# Round by Round: A 65-Residue Minibinder Against a UspA Domain-Containing Protein

The target is a UspA domain-containing protein from Candidatus Bathyarchaeota archaeon.

Target sequence: MKEGMKILVAYDGSTHADNALGEAVELARRFNGSTEVVHCSWEESEASSRELLNKKKEVLEEAGVKYTLRDERTERPGPRLVTIADYEGFDLVVMGTRGLGAARSLILGSVSSHVIEKCELPVLVVK

Starting binder sequence, the first current lead: DRPPRVGLLFFRDEDGGERFTFVRADDDGVPVVEVRSRTGGRLTEATLPLEEALRELIEAQLAAQ

The predicted pose of the binder on its target:
């Protein structure tokens, strides 16, 4: 049996993404695993993206989990996240939701809907 | 009284079909999922910690590779 769970966290700085990161960290602790926190950006300042990710460094350090903070430059976050998840040895994708109630694609947002539709891994969507 | 919903877990079964289940917090705040099974035509429900359900899904995916 494989020990350790490698978790991909799609992070956009929203409250839902913060909640998703918290769940991923807790799972990583329980599985003796790791998290890779990926922020996809294109038009926003690189400094802004790095600042966003760096705010999570202290939280991850204090939680004592193995982690990587990754700034991914792409115009297409959904496809890029799927590629990362499917080809870089991840076991689970965790991301926030923007949806309300029923699991319709428009409520989930375009990135989460794409990941759910295309990714072969389990996807945990957190409110 | 029902605990607040934590989210949704989406996954693929062995036939490639998309499935999902609700993830809730139990009374201690631990994420749990409900698992449904059919035995002899009878539908039963059980609640598992999310951690346990994920172990089973990940192991099933490794075996299918």
């Amino acid at each position: 049996m494989k020990e350790g769970m490698k978790i991909l966290v799609a992070y956009d700085g929203s409250t839902h993404a913060d909640n998703a990161l918290g769940e991923a960290v807790e799972l990583a602790r329980r599985f003796n695993g790791s998290t890779e926190v990926v922020h996809c950006s294109w038009e926003e300042s690189e400094a802004s993206s790095r600042e966003l990710l760096n705010k999570k460094k202290e939280v991850l350090e204090e939680a004592g989990v193995k982690y990587t903070l990754r700034d991914e430059r792409t115009e297409r976050p959904g496809p890029r996240l799927v590629t990362i998840a499917d080809y870089e040895g991840f076991d689970l994708v965790v991301m926030g939701t923007r949806g309300l109630g029923a699991a319709r694609s428009l409520i989930l947002g375009s990135v989460s809907s794409h990941v759910i539709e295309k990714c072969e891994l389990p996807v945990l969507v957190v409110k | 009284d029902r605990p607040p919903r934590v989210g949704l877990l989406f996954f693929r079964d062995e036939d490639g079909g998309e499935r999902f289940t609700f993830v809730r917090a139990d009374d201690d705040g631990v994420p749990v999922v409900e698992v449904r099974s059919r035995t002899g035509g009878r539908l039963t429900e059980a609640t598992l910690p999310l951690e346990e359900a994920l172990r089973e899904l990940i192991e099933a995916q490794l075996a299918a590779q």

The structures here, and every verdict on whether a change helped, hurt or did nothing, came from computation and not from the bench, so real binding remains unknown.

## Round 1: L8N

The first substitution was L8N, on the binder's first strand. Predicted binding was weaker, and the starting design stayed the current lead. Leu8 had made a backbone-to-backbone hydrogen bond with the target's Val125. With Asn8, the model could not place the binder reliably, so there were no new contacts to read. A likely reason is polarity: asparagine put a polar amide where a nonpolar side chain had been.

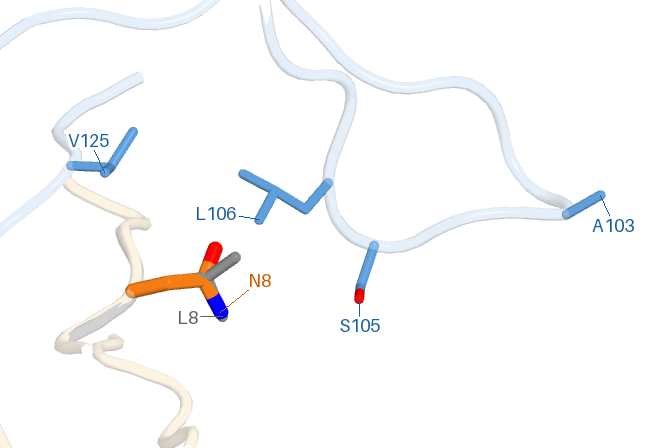
Close-up of L8N, with the old side chain in gray, the new one in orange, and target residues Ala103, Ser105, Leu106 and Val125 in blue. In every panel, a dashed line is a polar contact in that particular model; only those that persist from model to model count as bonds in the text.

## Round 2: V23A and E51K

Round two paired V23A, on the second strand, with E51K, on the first helix. The pair was strongly disfavored by the calculation and was dropped. Val23 had only grazed the target's Leu124, while Glu51 had lain against Arg30 and Phe31. The variant's placement was uncertain. Lysine would have brought a positive charge toward the target's Arg30, which may explain part of the loss, but the two substitutions were never separated.

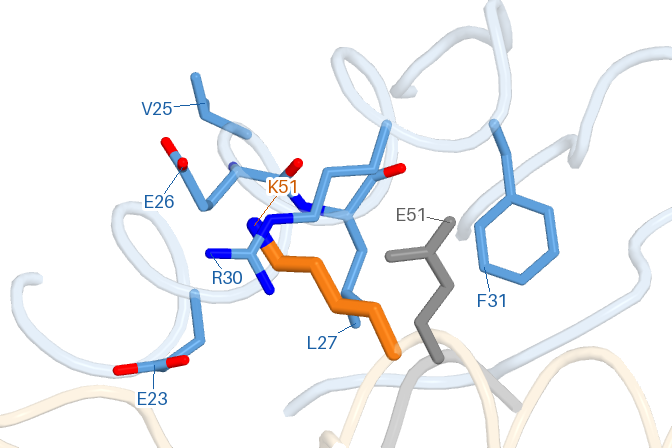
Close-up of E51K, the variant laid onto the earlier design's pose, with target residues Glu23, Val25, Glu26, Leu27, Arg30 and Phe31.

## Round 3: L57V

Here a helix leucine became a valine: L57V. The variant was less likely to bind, by the model, and the lead did not change. Leu57 had made only light contact with the target's Pro122, and no trustworthy position emerged for Val57. Valine is the shorter side chain, so it may have reached Pro122 less well. Such a small contact does not fully account for the result.

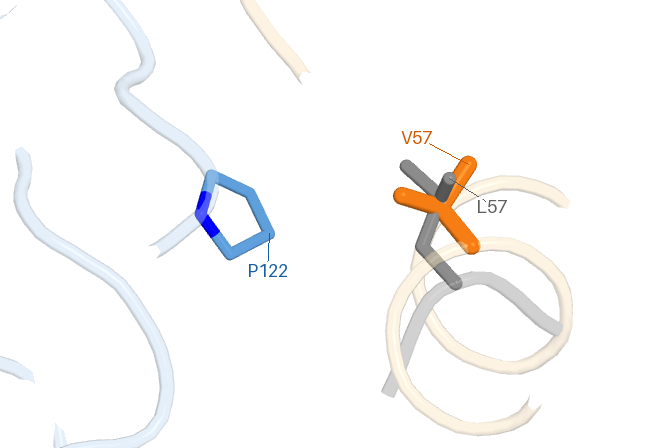
Close-up of L57V, with target residue Pro122.

## Round 4: R12F

R12F replaced a charged residue on the first strand with an aromatic one. It was predicted to bind far worse, and the lead was kept. Arg12 had been busy: its side chain hydrogen-bonded to the backbone of the target's Glu117 and Cys119, and it formed a salt bridge with Glu120. Phe12 left the model without a dependable pose. The probable cost is simple, since phenylalanine has neither the charge nor the hydrogen-bonding groups.

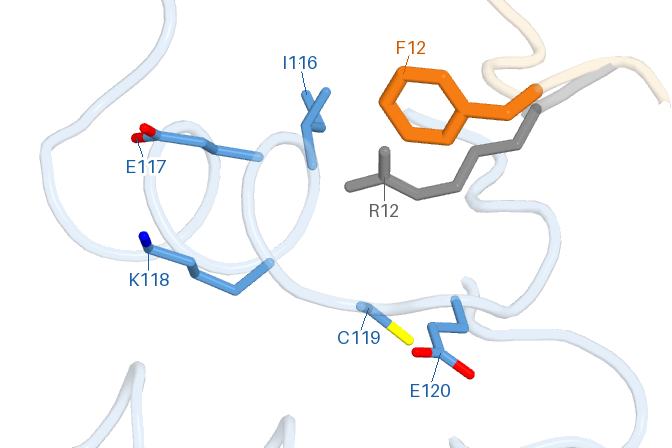
Close-up of R12F, with target residues Ile116, Glu117, Lys118, Cys119 and Glu120.

## Round 5: E51D

Position 51 on the helix came up again, this time alone and with the charge preserved: E51D. Predicted binding was much weaker, and the substitution was not carried forward. Glu51 had rested on the target's Arg30 and Phe31; where Asp51 would sit could not be determined with confidence. Aspartate is one carbon shorter, so lost reach is a reasonable inference. Keeping the negative charge was not enough.

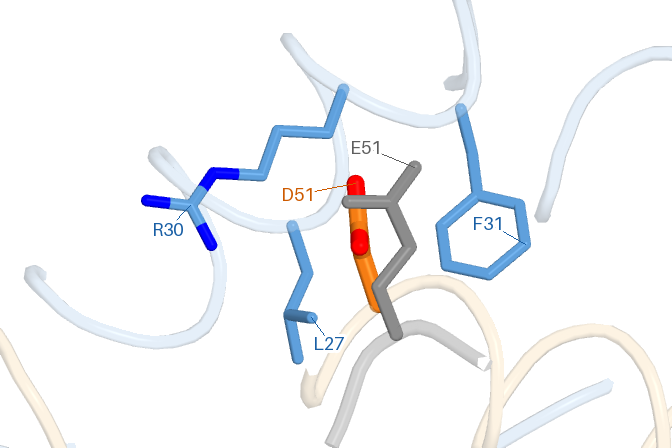
Close-up of E51D, the variant laid onto the earlier design's pose, with target residues Leu27, Arg30 and Phe31.

## Round 6: R12L and E59D

This round joined R12L, on the first strand, to E59D, on the helix. The calculation disfavored the pair heavily, and the current lead held. Arg12 had the backbone hydrogen bonds and the Glu120 salt bridge described earlier, while Glu59 had just brushed the target's Met1. The double variant gave no clear binding pose. Leucine, like phenylalanine before it, could not replace arginine's polar contacts, which probably mattered, though E59D may have contributed.

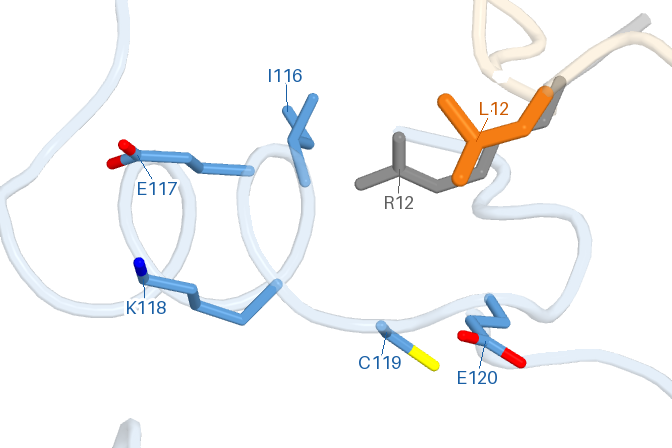
Close-up of R12L, with target residues Ile116, Glu117, Lys118, Cys119 and Glu120.

## Round 7: E18D and Q61E

E18D sat on the second strand and Q61E near the end of the helix. Together they were predicted to bind far worse, and neither was kept. Glu18 had lightly touched the target's Ile116 and Glu117. Gln61 had used its side chain to hydrogen-bond to the backbone of Glu120. The model lost confidence in the pose. Glu61 would have placed a negative charge near the target's own Glu120, a possible penalty, but the round cannot say which substitution did the damage.

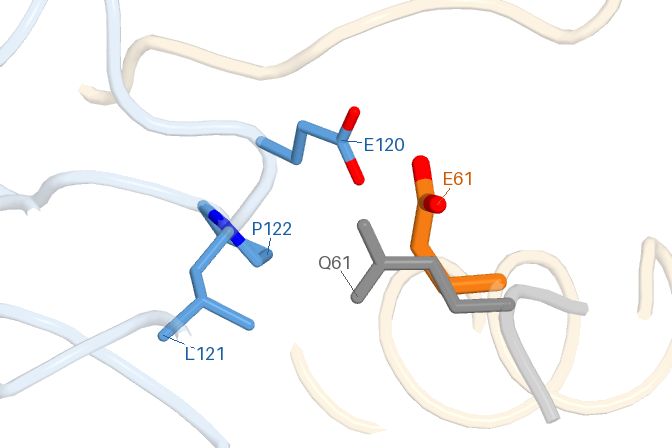
Close-up of Q61E, with target residues Glu120, Leu121 and Pro122.

## Round 8: P3D and L8F

P3D changed a loop residue near the binder's start, and L8F returned to the first strand. Predicted binding was stronger, and the double variant became the current lead. Residue 3 had no lasting contact with the target before or after. Phe8 kept the backbone hydrogen bond with Val125 and also settled against Leu106, while Leu50 lost its contact with Leu124. The larger nonpolar side chain offers a plausible reason for the gain, but P3D was not tested apart from it.

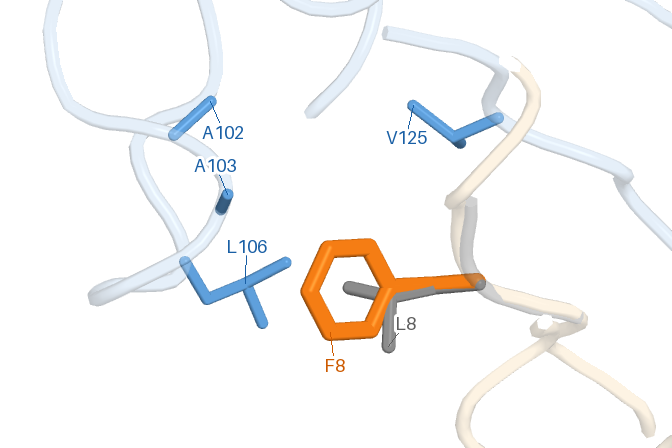
Close-up of L8F, with target residues Ala102, Ala103, Leu106 and Val125.

## Round 9: L50E and L54V

Two helix leucines changed at once: L50E and L54V. The pair was much less likely to bind, by the model, so the round 8 design remained in place. In that lead, Leu50 had slight contact with the target's Leu124, and Leu54 nestled against Met5, Leu27 and Leu92. No pose for the variant could be trusted. A charge at 50 and a smaller side chain at 54 both suit nonpolar neighbors poorly, and their shares of the loss stayed unknown.

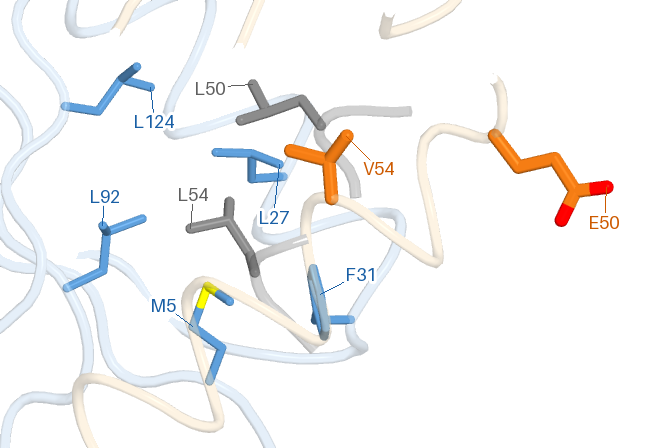
Close-up of L50E and L54V, the variant laid onto the earlier design's pose, with target residues Met5, Leu27, Phe31, Leu92 and Leu124.

## Round 10: Q61N and L62R

Q61N and L62R were neighbors near the end of the helix. The pair was favored by the calculation and became the new current lead. Asn61 touched Pro122 more lightly than Gln61 had. Leu62 had made no lasting contact, whereas Arg62 lay against Met1 and Glu3, hydrogen-bonded through its side chain to the backbone of Glu3 and Gly4, and formed a salt bridge with Asp91. Leu50 regained Leu124, and Arg55 and Ile58 both reached Met1. The new contacts point toward arginine's length and charge, though the two substitutions were not separated.

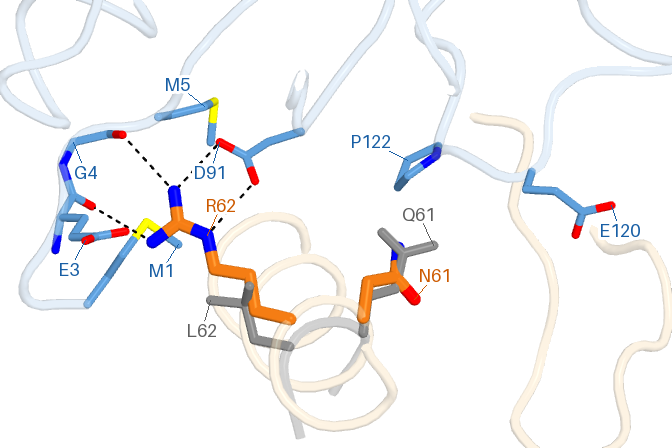
Close-up of Q61N and L62R, with target residues Met1, Glu3, Gly4, Met5, Asp91, Glu120 and Pro122.

## Round 11: P31Q

P31Q fell on the third strand. It was predicted to bind far worse, and the lead was unchanged. Pro31 had only skimmed the target's Glu23, and the variant could not be positioned with any certainty. So small a contact does not explain so large a loss. An effect on the binder's own fold is possible, but nothing in the contacts shows it.

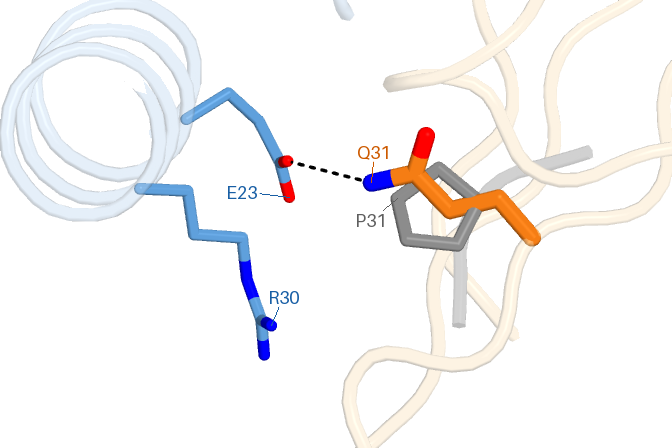
Close-up of P31Q, with target residues Glu23 and Arg30.

## Round 12: E51Q

E51Q removed the charge from helix position 51 while keeping the side chain's length. Predicted binding was essentially level, and the current lead stayed. Gln51 held the contacts with the target's Arg30 and Phe31, added one with Leu27, and hydrogen-bonded to Arg30. Glutamine's similar size and its polar amide probably let it stand in for glutamate. Compared with the shorter aspartate, reach looked more important here than charge.

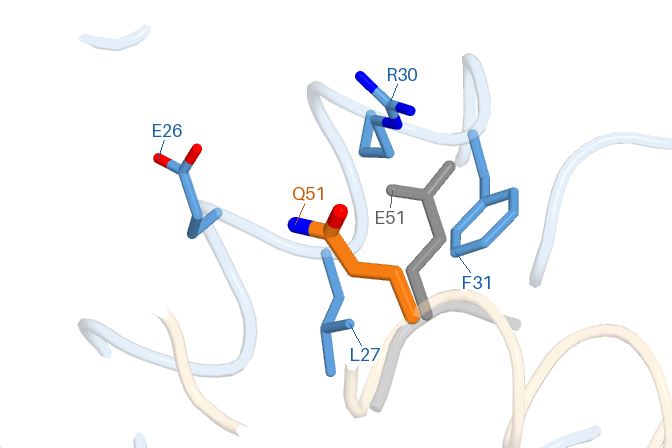
Close-up of E51Q, with target residues Glu26, Leu27, Arg30 and Phe31.

## Round 13: G7A

G7A added a single methyl group on the first strand. By the model, the variant was about as likely to bind as the lead, which was retained. Gly7 had lightly touched the target's Val125, Val126 and Lys127; Ala7 made firmer contact with Val126, and Phe10 gained one with Leu106. A small nonpolar group seems to have been tolerated, but the extra contacts brought no predicted advantage.

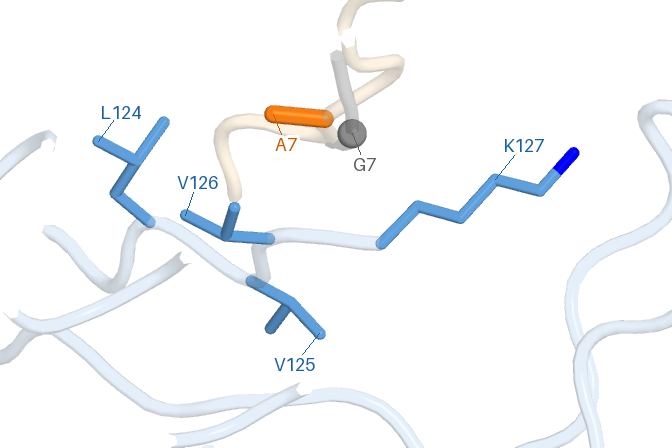
Close-up of G7A, with target residues Leu124, Val125, Val126 and Lys127.

## Round 14: L54E and N61V

L54E and N61V both lay on the helix. The calculation strongly disfavored them together, and they were set aside. Leu54 had been pressed against the target's Leu27 and Leu92, while Asn61 had made slight contact with Pro122. The model offered no reliable arrangement for the variant. Putting a negative charge among nonpolar side chains is the likelier problem, although N61V was never tried alone.

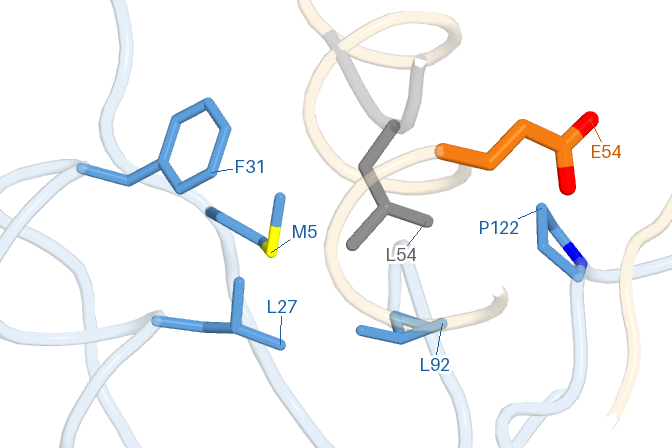
Close-up of L54E, the variant laid onto the earlier design's pose, with target residues Met5, Leu27, Phe31, Leu92 and Pro122.

## Round 15: F10A and E51L

F10A was on the first strand and E51L on the helix. Predicted binding was far weaker, and the lead was not replaced. Phe10 had covered the target's Ile116 and Val125 and paired with Val123 through a backbone hydrogen bond; Glu51 had its usual contacts with Arg30 and Phe31. The variant's pose was too uncertain to interpret. Alanine removes most of phenylalanine's nonpolar surface, and leucine cannot make polar contact with Arg30, so either could have hurt.

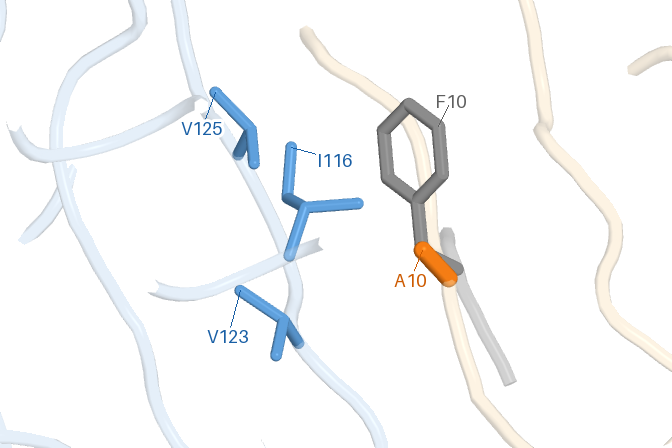
Close-up of F10A, with target residues Ile116, Val123 and Val125.

## Round 16: R5E

R5E reversed the charge of a loop residue just before the first strand. It was predicted to bind better and took over as the current lead. Arg5 had come only slightly into contact with the target's Lys127. Glu5 formed a salt bridge with that lysine, touched Ala103 and Arg104, and hydrogen-bonded through its side chain to the backbone of Arg104. Leu54 regained Met5, while Arg12 lost its salt bridge with Glu120. Replacing like charges with opposite ones is the natural explanation, and this substitution was tested alone.

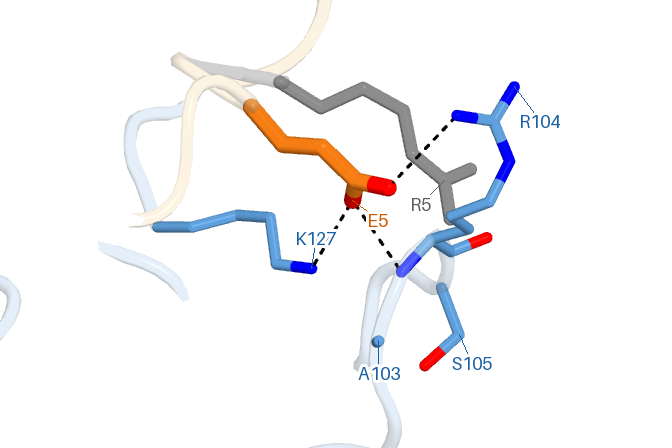
Close-up of R5E, with target residues Ala103, Arg104, Ser105 and Lys127.

## Round 17: V6S and G7A

V6S and G7A were adjacent on the first strand. The pair was less likely to bind, by the model, and the R5E design remained the lead. Ser6 kept the backbone hydrogen bond with the target's Lys127 but lost Val6's contact with Glu23. Ala7 again met Val126. Nearby, Glu5 lost its salt bridge with Lys127 and its side-chain hydrogen bond to Arg104, gaining only a backbone hydrogen bond to Lys127; Phe8 now touched that lysine. Because G7A alone had been neutral in an earlier lead, the smaller, polar serine is the likelier culprit.

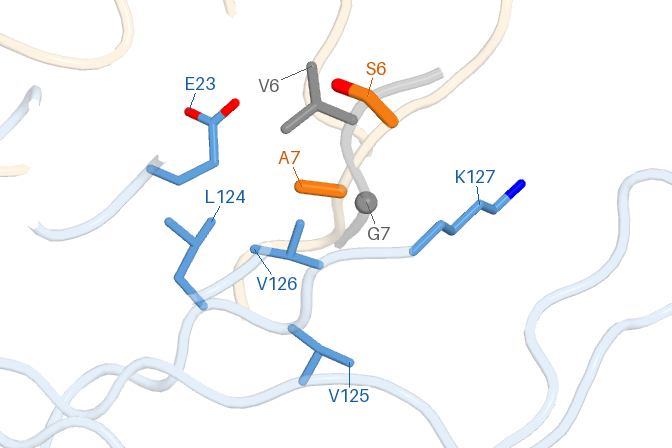
Close-up of V6S and G7A, with target residues Glu23, Leu124, Val125, Val126 and Lys127.

## Round 18: V6Y and F8L

V6Y enlarged one first-strand residue while F8L returned another to leucine. Predicted binding was practically unchanged, and the current lead was kept. Tyr6 preserved the contact with the target's Glu23 and the backbone hydrogen bond with Lys127. Leu8 preserved those with Leu106 and Val125. Even so, Glu5 lost its salt bridge and its hydrogen bond to Arg104, and Phe11 lost Pro122. The contacts do not explain why those losses cost nothing overall; opposing effects may have canceled.

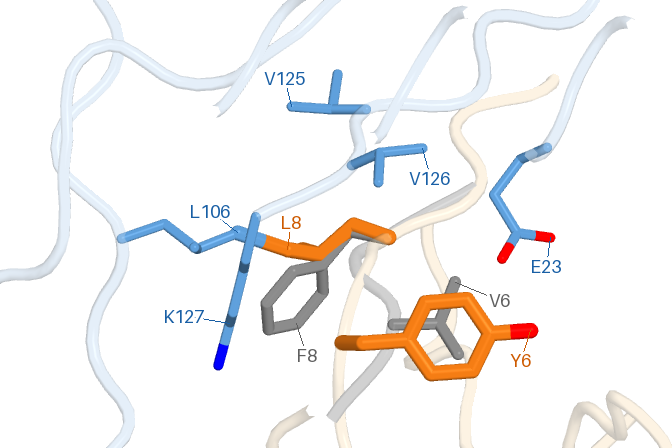
Close-up of V6Y and F8L, with target residues Glu23, Leu106, Val125, Val126 and Lys127.

## Round 19: E5A and V6S

E5A and V6S changed the loop residue and its strand neighbor together. They were predicted to bind worse, and the lead stood. Ala5 had no lasting contact with the target, so the salt bridge with Lys127 and the contacts with Ala103 and Arg104 were gone. Ser6 kept its backbone hydrogen bond with Lys127 but again lost Glu23, while Phe8 gained Leu100. Missing charge at 5 and missing nonpolar bulk at 6 are both reasonable causes, and the round did not divide them.

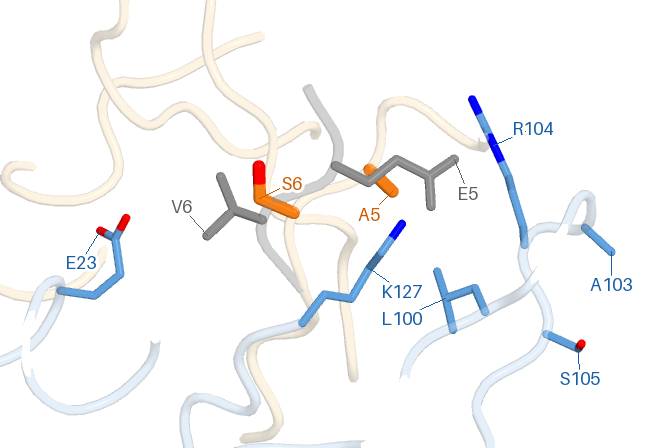
Close-up of E5A and V6S, with target residues Glu23, Leu100, Ala103, Arg104, Ser105 and Lys127.

## The Overall Best: P3D, R5E, L8F, Q61N and L62R

The best design overall was the one reached with R5E. It carried five substitutions, and its predicted binding was far stronger than the starting design's, with a confidently modelled interface.

Final binder sequence: DRDPEVGFLFFRDEDGGERFTFVRADDDGVPVVEVRSRTGGRLTEATLPLEEALRELIEANRAAQ

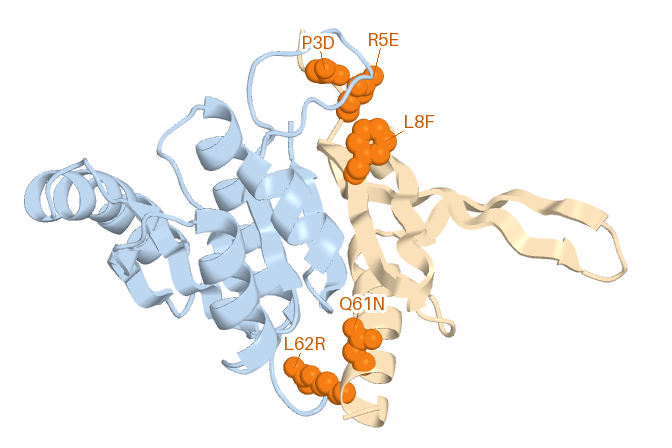
The whole final complex, with the target in pale blue, the binder in pale orange, and the side chains that differ from the start shown as orange spheres.

## What This Target Wants from a Binder

The predictions favored a first strand that pairs with the target's 123–127 stretch through its backbone and presents mostly nonpolar side chains. Position 6 tolerated valine or tyrosine, while serine appeared only in weaker pairs. Position 8 favored phenylalanine or leucine over asparagine, though the benefit of phenylalanine over leucine was never isolated. Phe10 is worth keeping for Ile116 and Val125, with the caution that its alanine variant also carried E51L.

Charge mattered at the edges. Glutamate at 5 suited Lys127 better than arginine did. Arginine at 12 served the backbone of Glu117 and Cys119; phenylalanine alone was much worse, and leucine failed in a pair. Arginine at 62 found Asp91 and the backbone of Glu3 and Gly4, although it arrived with Q61N.

On the helix, the predictions favored leucine at 54 against Met5, Leu27 and Leu92, and leucine over valine at 57. Position 51 wanted the length of glutamate or glutamine beside Arg30 and Phe31, and aspartate was too costly. Pro31 is best left alone, even though its contacts do not say why.

What to avoid, then, is polar or charged groups facing the nonpolar patches, shortened side chains where reach is needed, and positive charge beside Lys127.